The target is a globin-sensor domain-containing protein from Thermodesulfobacteriota.

Target sequence: MTIKPNDFDISNLDSEMAADRHCSNLLKQFHQQLLKEEIDTLEAGQLAHGADYFLRDFIIADRRQNIFKIDPVHIKQFAGHWYIIKNLEPNIKELATILQGVAVFYSYLLQLNCIEQTRHDQIISATAELNFYQQRIDQFWDICDDGYHAWRGACPLPSID

Starting binder sequence: MTIAERFLEIVEQMPFSSLELKEMMIQAYELLEEAGNDEELRKELKELIKEIKRILKERRAAQ

Computed backbone of the complex, before any changes:
């Protein structure tokens, strides 16, 4: 499969559906590559599933962004906000598993020369901020009265360009 | 009809899953930010949020 990063640009519903299809195919390729590297079958599935959840549910469906052009702040918005409000019982063990899948996936894209080293390194750094995400999860249920605005504002928002 | 009034009608008319209740709680928080100085609406939203939290905690304890 030849990877064309510009095929993942989203400007309308048709291009969103196309990007989702392309991403699904790329994730199958990623999963097969992990199996070729002799990663344990269960672990390979968990990594691919974690990447799939971040890429298709959040980056493509919610943010309408090209997966090759994401900002590391998108990782923080996912892990520090979207995951927490979208899942019934957010927990750090599940989130860490998802973020490991994201990190391995973006290392795979670097291996394919589809992203810059600097962008890769920033994404990896953001996936590793587990103490911050744990604090975000713990604080969510303690929100009272008008506190949601402050809780939401304490997590960096993605840059809008 | 306001967004808050529509939200309250939905909660009263339907049995909701725990995930649906959480989504409603998030929407109520966002409406609370938009309510400005409408103190009656703010009070209703705060009570709705409190009730949803209570239901969710009860459901977690029952599992």
């Amino acid at each position: 499969m030849t990877i064309k990063p510009n095929d993942f640009d989203i400007s309308n519903l048709d291009s969103e559906m196309a990007a989702d299809r392309h991403c699904s195919n790329l994730l199958k390729q990623f999963h097969q590559q992990l199996l070729k590297e002799e990663i344990d079958t269960l672990e390979a599935g968990q990594l691919a599933h974690g990447a799939d959840y971040f890429l298709r549910d959040f980056i493509i469906a919610d943010r309408r962004q090209n997966i090759f052009k994401i900002d590391p702040v998108h990782i923080k918005q996912f892990a520090g906000h979207w995951y927490i409000i979208k899942n019934l019982e957010p927990n750090i063990k599940e989130l860490a598993t998802i973020l490991q899948g994201v990190a391995v996936f973006y290392s795979y894209l670097l291996q394919l020369n589809c992203i810059e080293q600097t962008r890769h390194d920033q994404i990896i750094s953001a996936t590793a901020e587990l103490n911050f995400y744990q604090q975000r999860i713990d604080q969510f249920w303690d929100i009272c009265d008008d506190g949601y605005h402050a809780w939401r504002g304490a997590c960096p928002l993605p840059s809008i360009d | 009809m306001t967004i808050a009034e529509r939200f309250l009608e939905i909660v009263e008319q339907m049995p909701f899953s725990s995930l649906e209740l959480k989504e409603m709680m998030i929407q109520a928080y966002e409406l609370l930010e938009e309510a400005g100085n409408d103190e009656e609406l703010r009070k209703e939203l705060k009570e709705l949020i409190k009730e949803i939290k209570r239901i969710l905690k009860e459901r977690r304890a029952a599992q």

Binding has not been measured; every structure and outcome here is a computed prediction.

Trial 1 makes K57A in the starting design, our first reference (the best design so far). The binder's Lys57, in helix 3, has no lasting contact with the target. Is K57A predicted to be deleterious to binding?

Result: No, it is predicted to be about neutral, and the reference stays. Ala57 makes no lasting contact either, so there is probably little to lose.

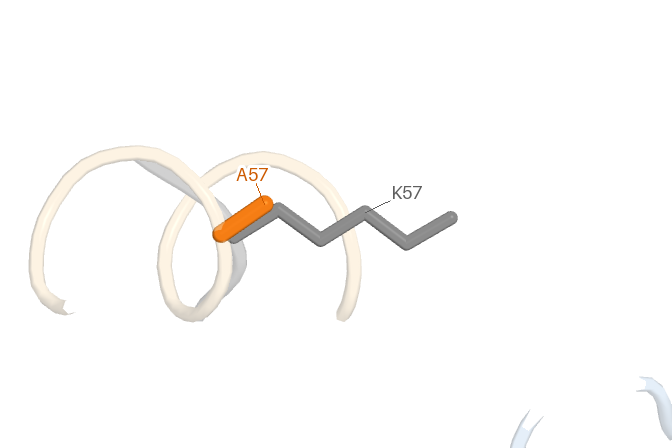
K57A, with the old side chain gray and the new one orange; target residues, blue in close-ups, are too distant to appear here. These views use one predicted model apiece and draw its polar contacts as dashes; the discussion ignores those that don't recur across predictions.

Trial 2 makes I49T at another helix 3 position that does not engage the target. Would this variant be expected to bind less well than the reference?

Result: No; better binding is predicted, and I49T is carried forward. Thr49 also stays off the target, so its own contacts do not explain the gain. Elsewhere, hydrogen bonds appear from binder Glu33 to target His149 and from binder Lys53 to the backbone of target Trp141.

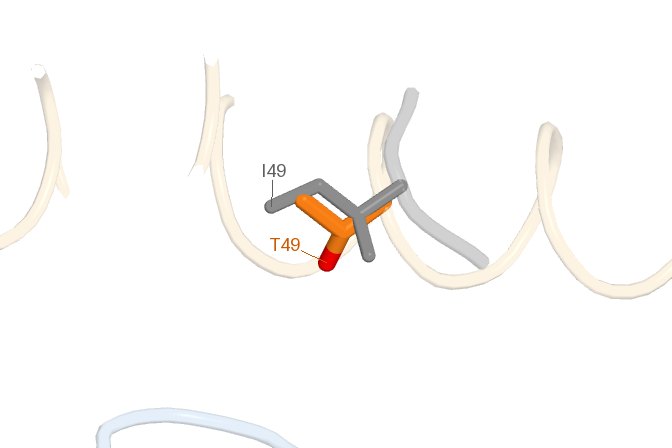
I49T, with no target residue near enough to draw.

Trial 3, R42Y, replaces a helix 3 arginine that forms a salt bridge with the target's Asp146. Is R42Y expected to increase affinity?

Result: No; a decrease is expected. The binder can no longer be placed reliably, plausibly because neutral tyrosine cannot replace the charge pairing.

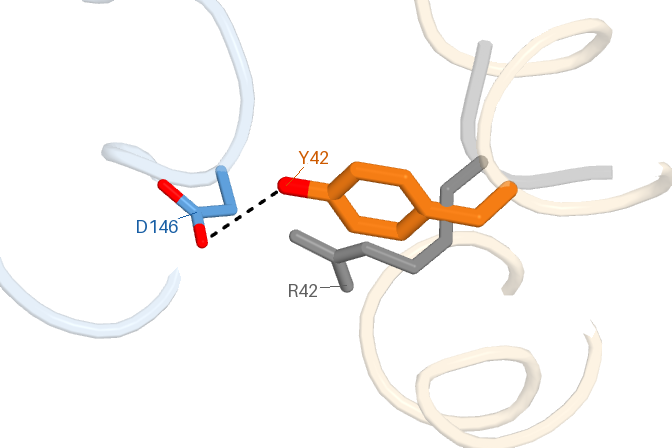
R42Y beside the target's Asp146.

Trial 4 combines M25F and K46R. The binder's Met25, in helix 2, rests against target Phe140, while its Lys46, in helix 3, lies against target Asp145 and pairs with Asp146. Weaker or stronger in prediction: the binder with both mutations?

Result: Much weaker in prediction, with no dependable modelled arrangement. The rigid ring or the larger charged group may fit poorly, but their effects cannot be separated.

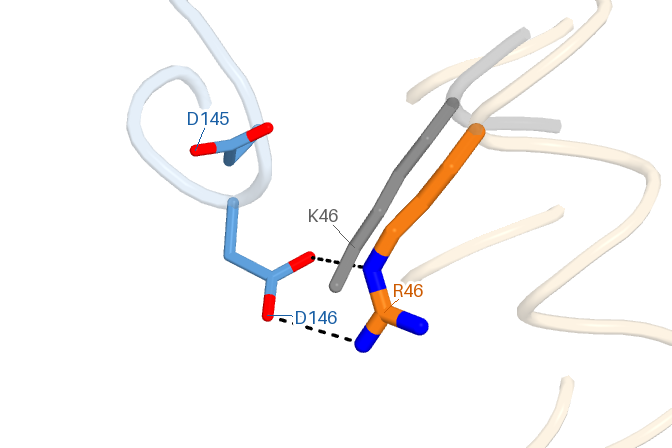
K46R with the target's Asp145 and Asp146.

Trial 5 makes K22L in helix 2. The binder's Lys22 hydrogen-bonds to the target backbone at Ile84 and Asn87 and lies against Ile85 and Phe140. Is K22L predicted to be deleterious?

Result: Yes, predicted binding declines. Leu22 touches target Lys86, Asn87 and Leu88, but its side chain cannot donate hydrogen bonds, which likely explains the loss. Farther along, binder Glu33 loses its hydrogen bond to target His149, while binder Glu30 gains bonds to target Tyr148 and Arg152.

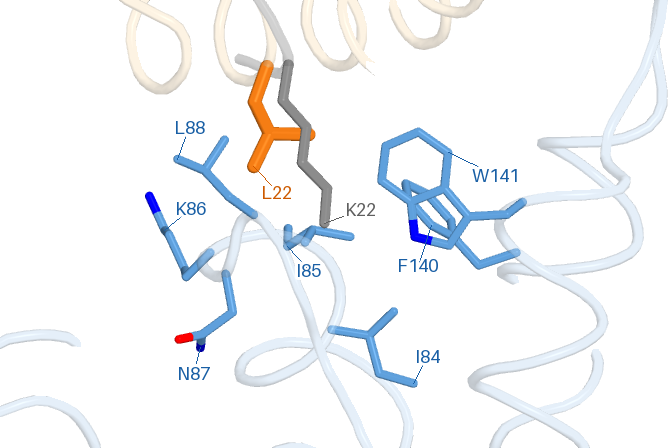
K22L among target residues Ile84 to Leu88, Phe140 and Trp141.

Trial 6, E33K, reverses a charge in helix 2. The binder's Glu33 sits against target Tyr148 and His149, hydrogen-bonds to that histidine and forms a salt bridge with Arg152. Would one anticipate poorer predicted binding than for the reference?

Result: Yes, weaker binding is predicted. Lys33 still touches target His149 but brings a positive charge near Arg152. Repulsion in place of attraction probably outweighs the new bonds from binder Glu30 to target Tyr148 and Arg152.

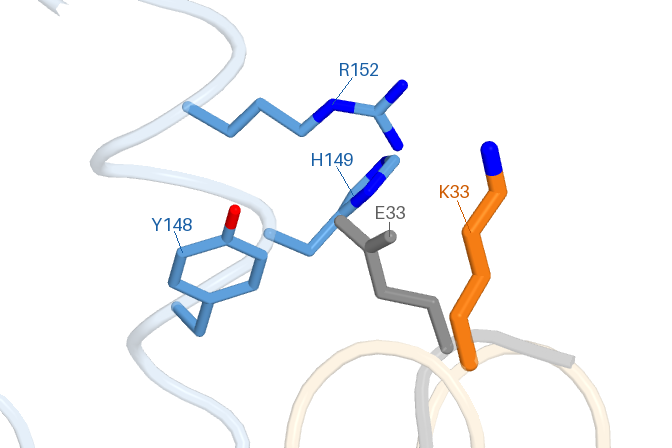
E33K with the target's Tyr148, His149 and Arg152.

Trial 7, E30D, shortens a helix 2 glutamate that only grazes the target's Tyr148. Is E30D expected to increase affinity?

Result: No; a decrease is expected. Asp30 just brushes target Tyr148 and Arg152. These contacts explain little, though aspartate's shorter reach and lower helix propensity could both matter.

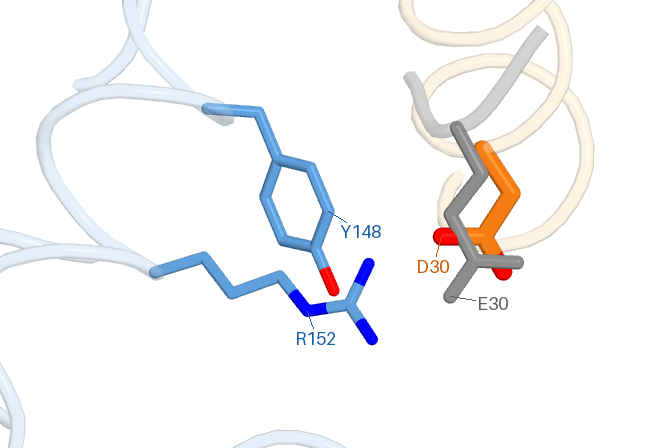
E30D near the target's Tyr148 and Arg152.

Trial 8 combines E30R, E33K and Q63N. Binder Glu30 skims target Tyr148, binder Glu33 engages target Tyr148, His149 and Arg152, and the binder's terminal Gln63 lightly touches target Glu89. Is the modelled binding weaker or stronger?

Result: It is predicted to be weaker, and the binder's placement is uncertain. Turning two acids into bases near target Arg152 probably causes repulsion, consistent with E33K alone, although the other mutations' shares are unknown.

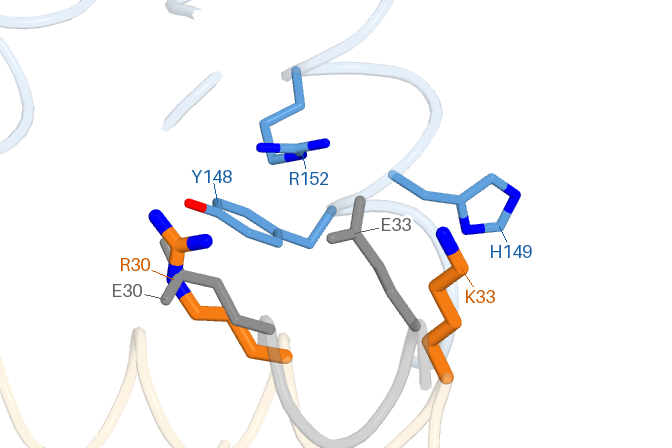
E33K and E30R with the target's Tyr148, His149 and Arg152.

Trial 9 makes Y29L in helix 2. The binder's Tyr29 nestles against target Ile143 and Tyr148 and hydrogen-bonds to the Ile143 backbone. Is Y29L predicted to be deleterious?

Result: Yes, severely so, and no reliable complex emerges from the prediction. Leucine has neither the ring nor the hydroxyl, suggesting that tyrosine anchors the binder through broad packing combined with a hydrogen bond.

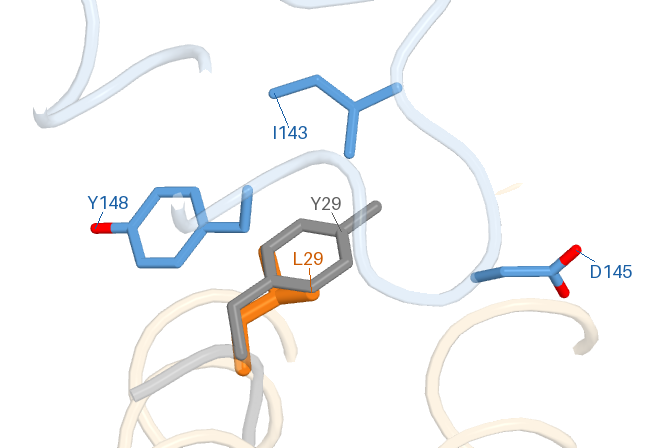
Y29L with the target's Ile143, Asp145 and Tyr148.

Trial 10, L32R, changes a helix 2 leucine at the fringe of the target's Asp145 and Asp146. Would this variant be expected to bind less well than the reference?

Result: Yes, weaker binding is expected. Arg32 forms a salt bridge with target Asp146, but binder Arg42 and Lys46 lose theirs. The newcomer seems to compete for an acid that already has partners, and new bonds from binder Glu30 to target Tyr148 and Arg152 do not compensate.

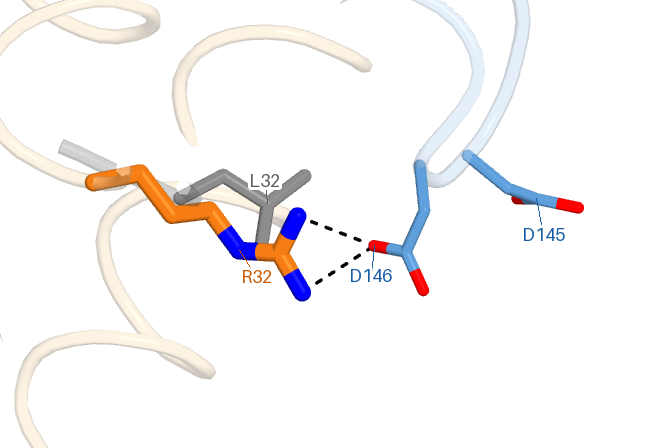
L32R beside the target's Asp145 and Asp146.

Trial 11 combines F16L, K22R and L32E. In the binder, loop residue Phe16 has no persistent target contact, Lys22 bonds to the backbone of target Ile84 and Asn87, and Leu32 grazes target Asp145 and Asp146. Is the combination expected to increase affinity?

Result: No; a decrease is expected. Binder Leu16 stays clear of the target and Arg22 keeps the backbone bonds, but Glu32 puts a negative charge near target Asp146. That repulsion is a plausible cause, though it is not tested alone.

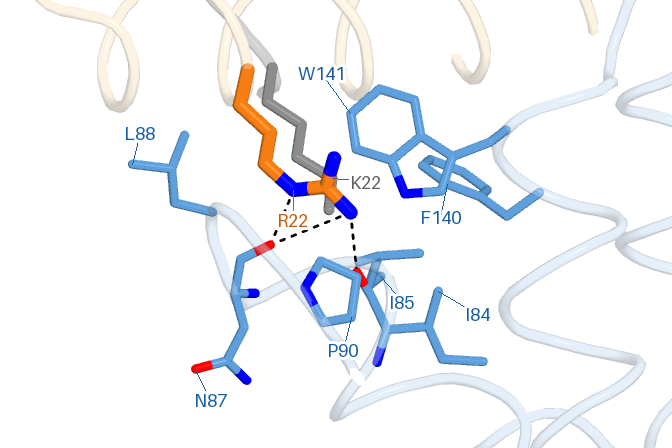
K22R among target residues including Ile84, Asn87, Leu88 and Phe140.

Trial 12 pairs Y29I with L32M, replacing the binder tyrosine that holds target Ile143 and Tyr148 and the leucine that brushes target Asp145 and Asp146. Weaker or stronger in prediction: the binder with this pair?

Result: Far weaker as modelled, with no trustworthy placement. The resemblance to Y29L points to the missing tyrosine, although L32M may contribute.

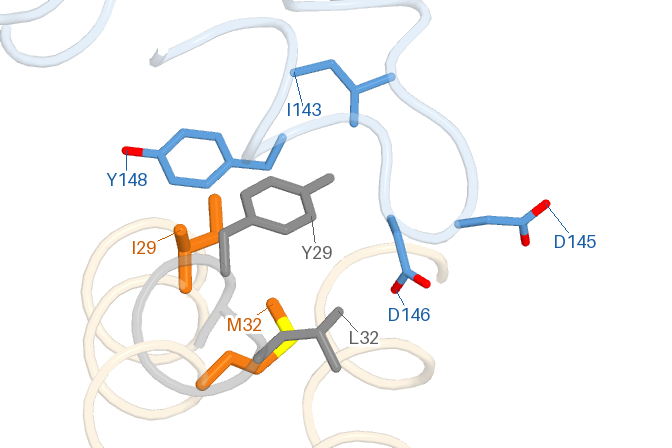
Y29I and L32M with the target's Ile143, Asp145, Asp146 and Tyr148.

Trial 13 combines L19M, M25R and K57A. In binder helix 2, Leu19 touches target Leu88 and Met25 touches target Phe140; binder Lys57 has no stable partner on the target. Is this set predicted to be deleterious?

Result: No; it is predicted to be advantageous, and all three mutations join the reference. Met19 reaches target Lys86 as well as Leu88, and Arg25 hydrogen-bonds to the target backbone at Phe140, Trp141 and Ile143. Binder Ala57 and Arg60 now meet target Trp141, and binder Lys50 pairs with target Asp145, although binder Lys53 loses its bond to the target's Ile143 backbone. Arginine can donate to several carbonyls at once, which may suit this site, but no single mutation can take the credit.

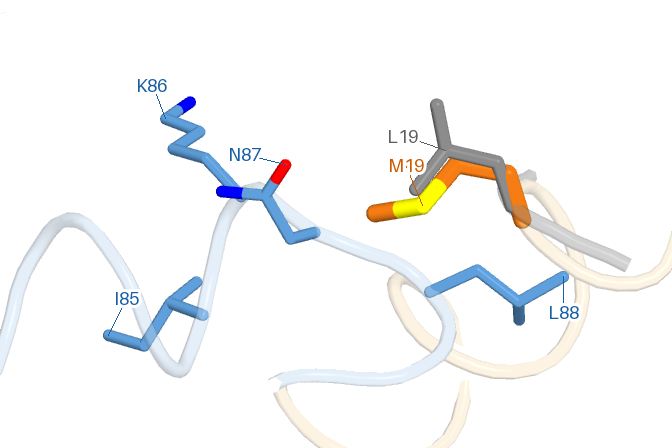
L19M with the target's Ile85, Lys86, Asn87 and Leu88.

Trial 14, E33Q, removes the charge from binder Glu33, which lies against target Tyr148 and His149, bonds to the His149 backbone and pairs with Arg152. Would one anticipate poorer predicted binding than for the new reference?

Result: Yes, weaker binding is predicted. Gln33 hydrogen-bonds to target His149 and Arg152 but cannot form a salt bridge. Together with E33K, this suggests that the negative charge itself matters here, even when binder Glu30 takes up the pairing with target Arg152.

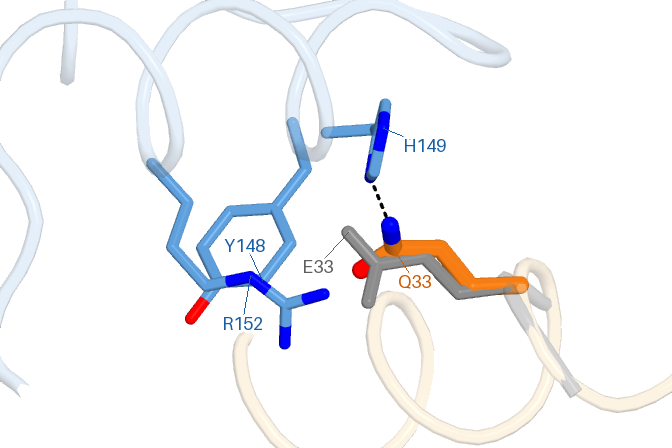
E33Q with the target's Tyr148, His149 and Arg152.

Trial 15, M19V, changes the binder methionine lying across target Lys86 and Leu88. Is M19V expected to increase affinity?

Result: No; a decrease is expected. Val19 scarcely reaches target Leu88, though binder Lys22 gains contact with target Asn87. A short, branched side chain probably cannot span the gap.

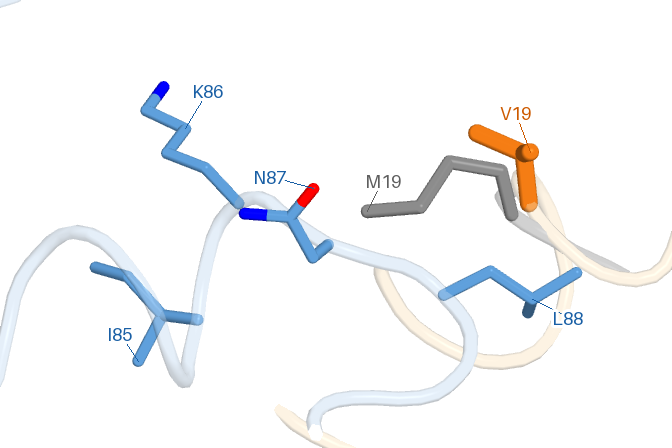
M19V near target residues Ile85 to Leu88.

Trial 16 combines Y29W, L32N and E33F. Binder Tyr29 holds target Ile143 and Tyr148, binder Leu32 skims target Asp145 and Asp146, and binder Glu33 engages target Tyr148, His149 and Arg152. Is the predicted binding weaker or stronger?

Result: Weaker in the model. Trp29 covers target Phe140, Ile143 and Tyr148 without tyrosine's backbone bond, Asn32 hydrogen-bonds to target Asp146, and Phe33 touches target His149 with no salt bridge. Binder Arg25 and Leu56 also let go of target Trp141, and binder Lys50 of target Asp145. The lost polar interactions may outweigh the new contacts, but the blame cannot be apportioned.

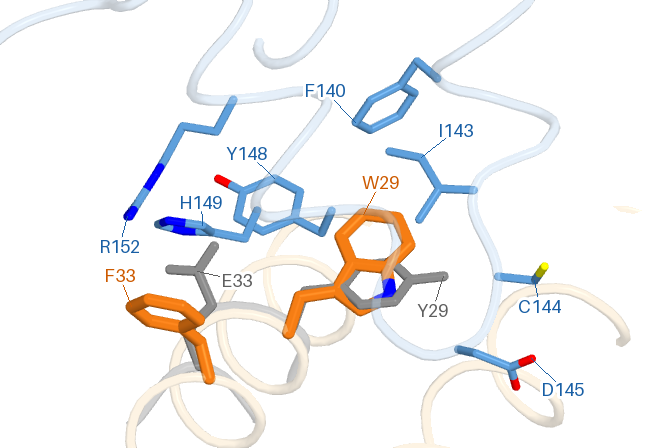
Y29W and E33F with target residues including Phe140, Ile143, Tyr148, His149 and Arg152.

Trial 17, R25Y, replaces the binder arginine that bonds to the target backbone at Phe140, Trp141 and Ile143. Is R25Y predicted to be deleterious?

Result: Yes, predicted binding suffers. Tyr25 lies against target Phe140 and Trp141 without those bonds, and binder Ala57 loses touch with target Trp141. Although binder Lys53 regains its bond to target Ile143, this site appears to prefer arginine's hydrogen bonding to aromatic bulk.

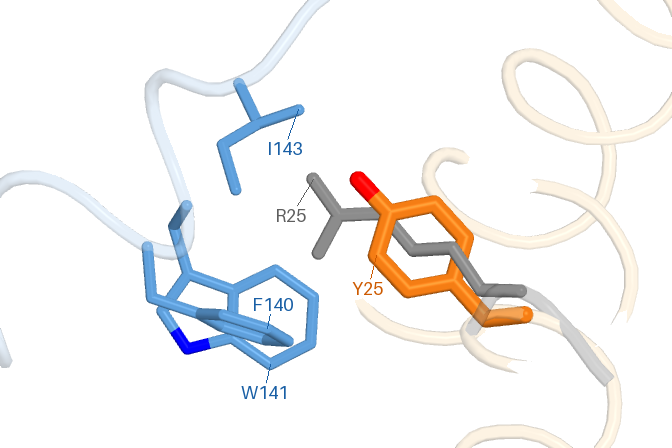
R25Y with the target's Phe140, Trp141 and Ile143.

Trial 18, F16I, changes the binder's loop phenylalanine, which has no regular contact with the target. Would this variant be expected to bind less well than the reference?

Result: No; better binding is predicted, and F16I is kept. Ile16 likewise stays off the target, while binder Lys22 gains contact with target Asn87. The effect may be indirect; the contacts do not settle it.

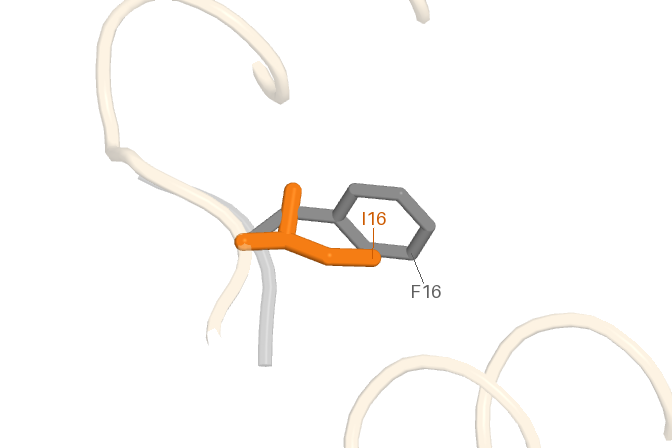
F16I, with no target residue close enough to show.

Trial 19 pairs Q27A with R60F. The binder's Gln27, in helix 2, makes no sustained target contact, and its Arg60, in helix 3, leans on target Trp141. Is the pair expected to increase affinity?

Result: Yes, an increase is expected, and both mutations are kept. Phe60 fits against target Leu88, Glu89 and Trp141, while binder Ala27 stays uninvolved and binder Lys22 gives up its packing against target Asn87. A ring bridging two stretches of the target is a plausible reason, though Q27A could also help by stabilizing the helix.

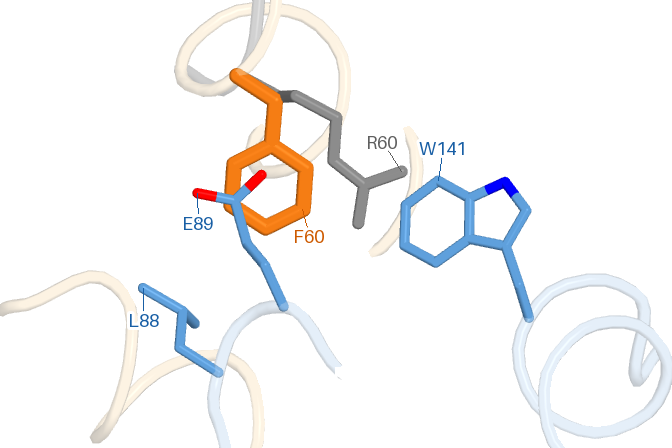
R60F with the target's Leu88, Glu89 and Trp141.

The best design overall carries F16I, L19M, M25R, Q27A, I49T, K57A and R60F, and is predicted to bind far better than the starting design.

Final binder sequence: MTIAERFLEIVEQMPISSMELKEMRIAAYELLEEAGNDEELRKELKELTKEIKRILAERFAAQ

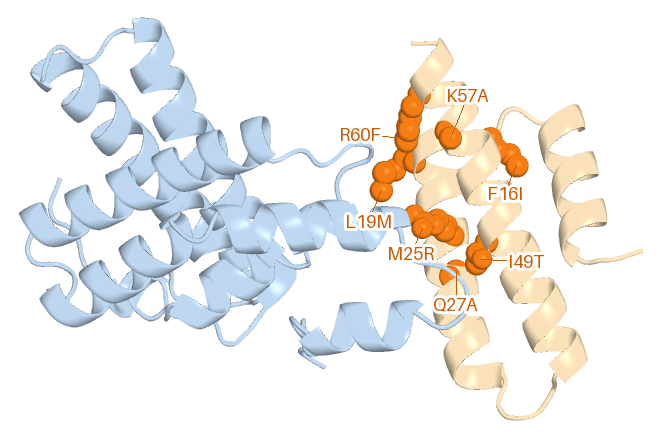
The whole final complex, with the target pale blue, the binder pale orange and the side chains that differ from the start as orange spheres.

Against this target, the predictions favor a binder whose helix 2 offers hydrogen bonds to exposed backbone: Lys22 to target Ile84 and Asn87, Arg25 to target Phe140, Trp141 and Ile143, and Tyr29 to target Ile143, with its ring against Tyr148. They also favor a long hydrophobic side chain at binder position 19 for target Lys86 and Leu88, glutamate at 33 for target Arg152, and glutamate over aspartate at 30.

On binder helix 3, the favored design sets positive charges at 42, 46 and 50 against target Asp145 and Asp146, and surrounds target Trp141 with its own Lys53, Leu56, Ala57 and Phe60. Away from the interface, binder Ile16 and Thr49 improve predicted binding for unclear reasons.

The predictions disfavor aliphatic replacements at binder positions 22 and 29, aromatic rings at 25, a short branched residue at 19, loss of the charge at 33 or 42, and an added charge of either sign at 32.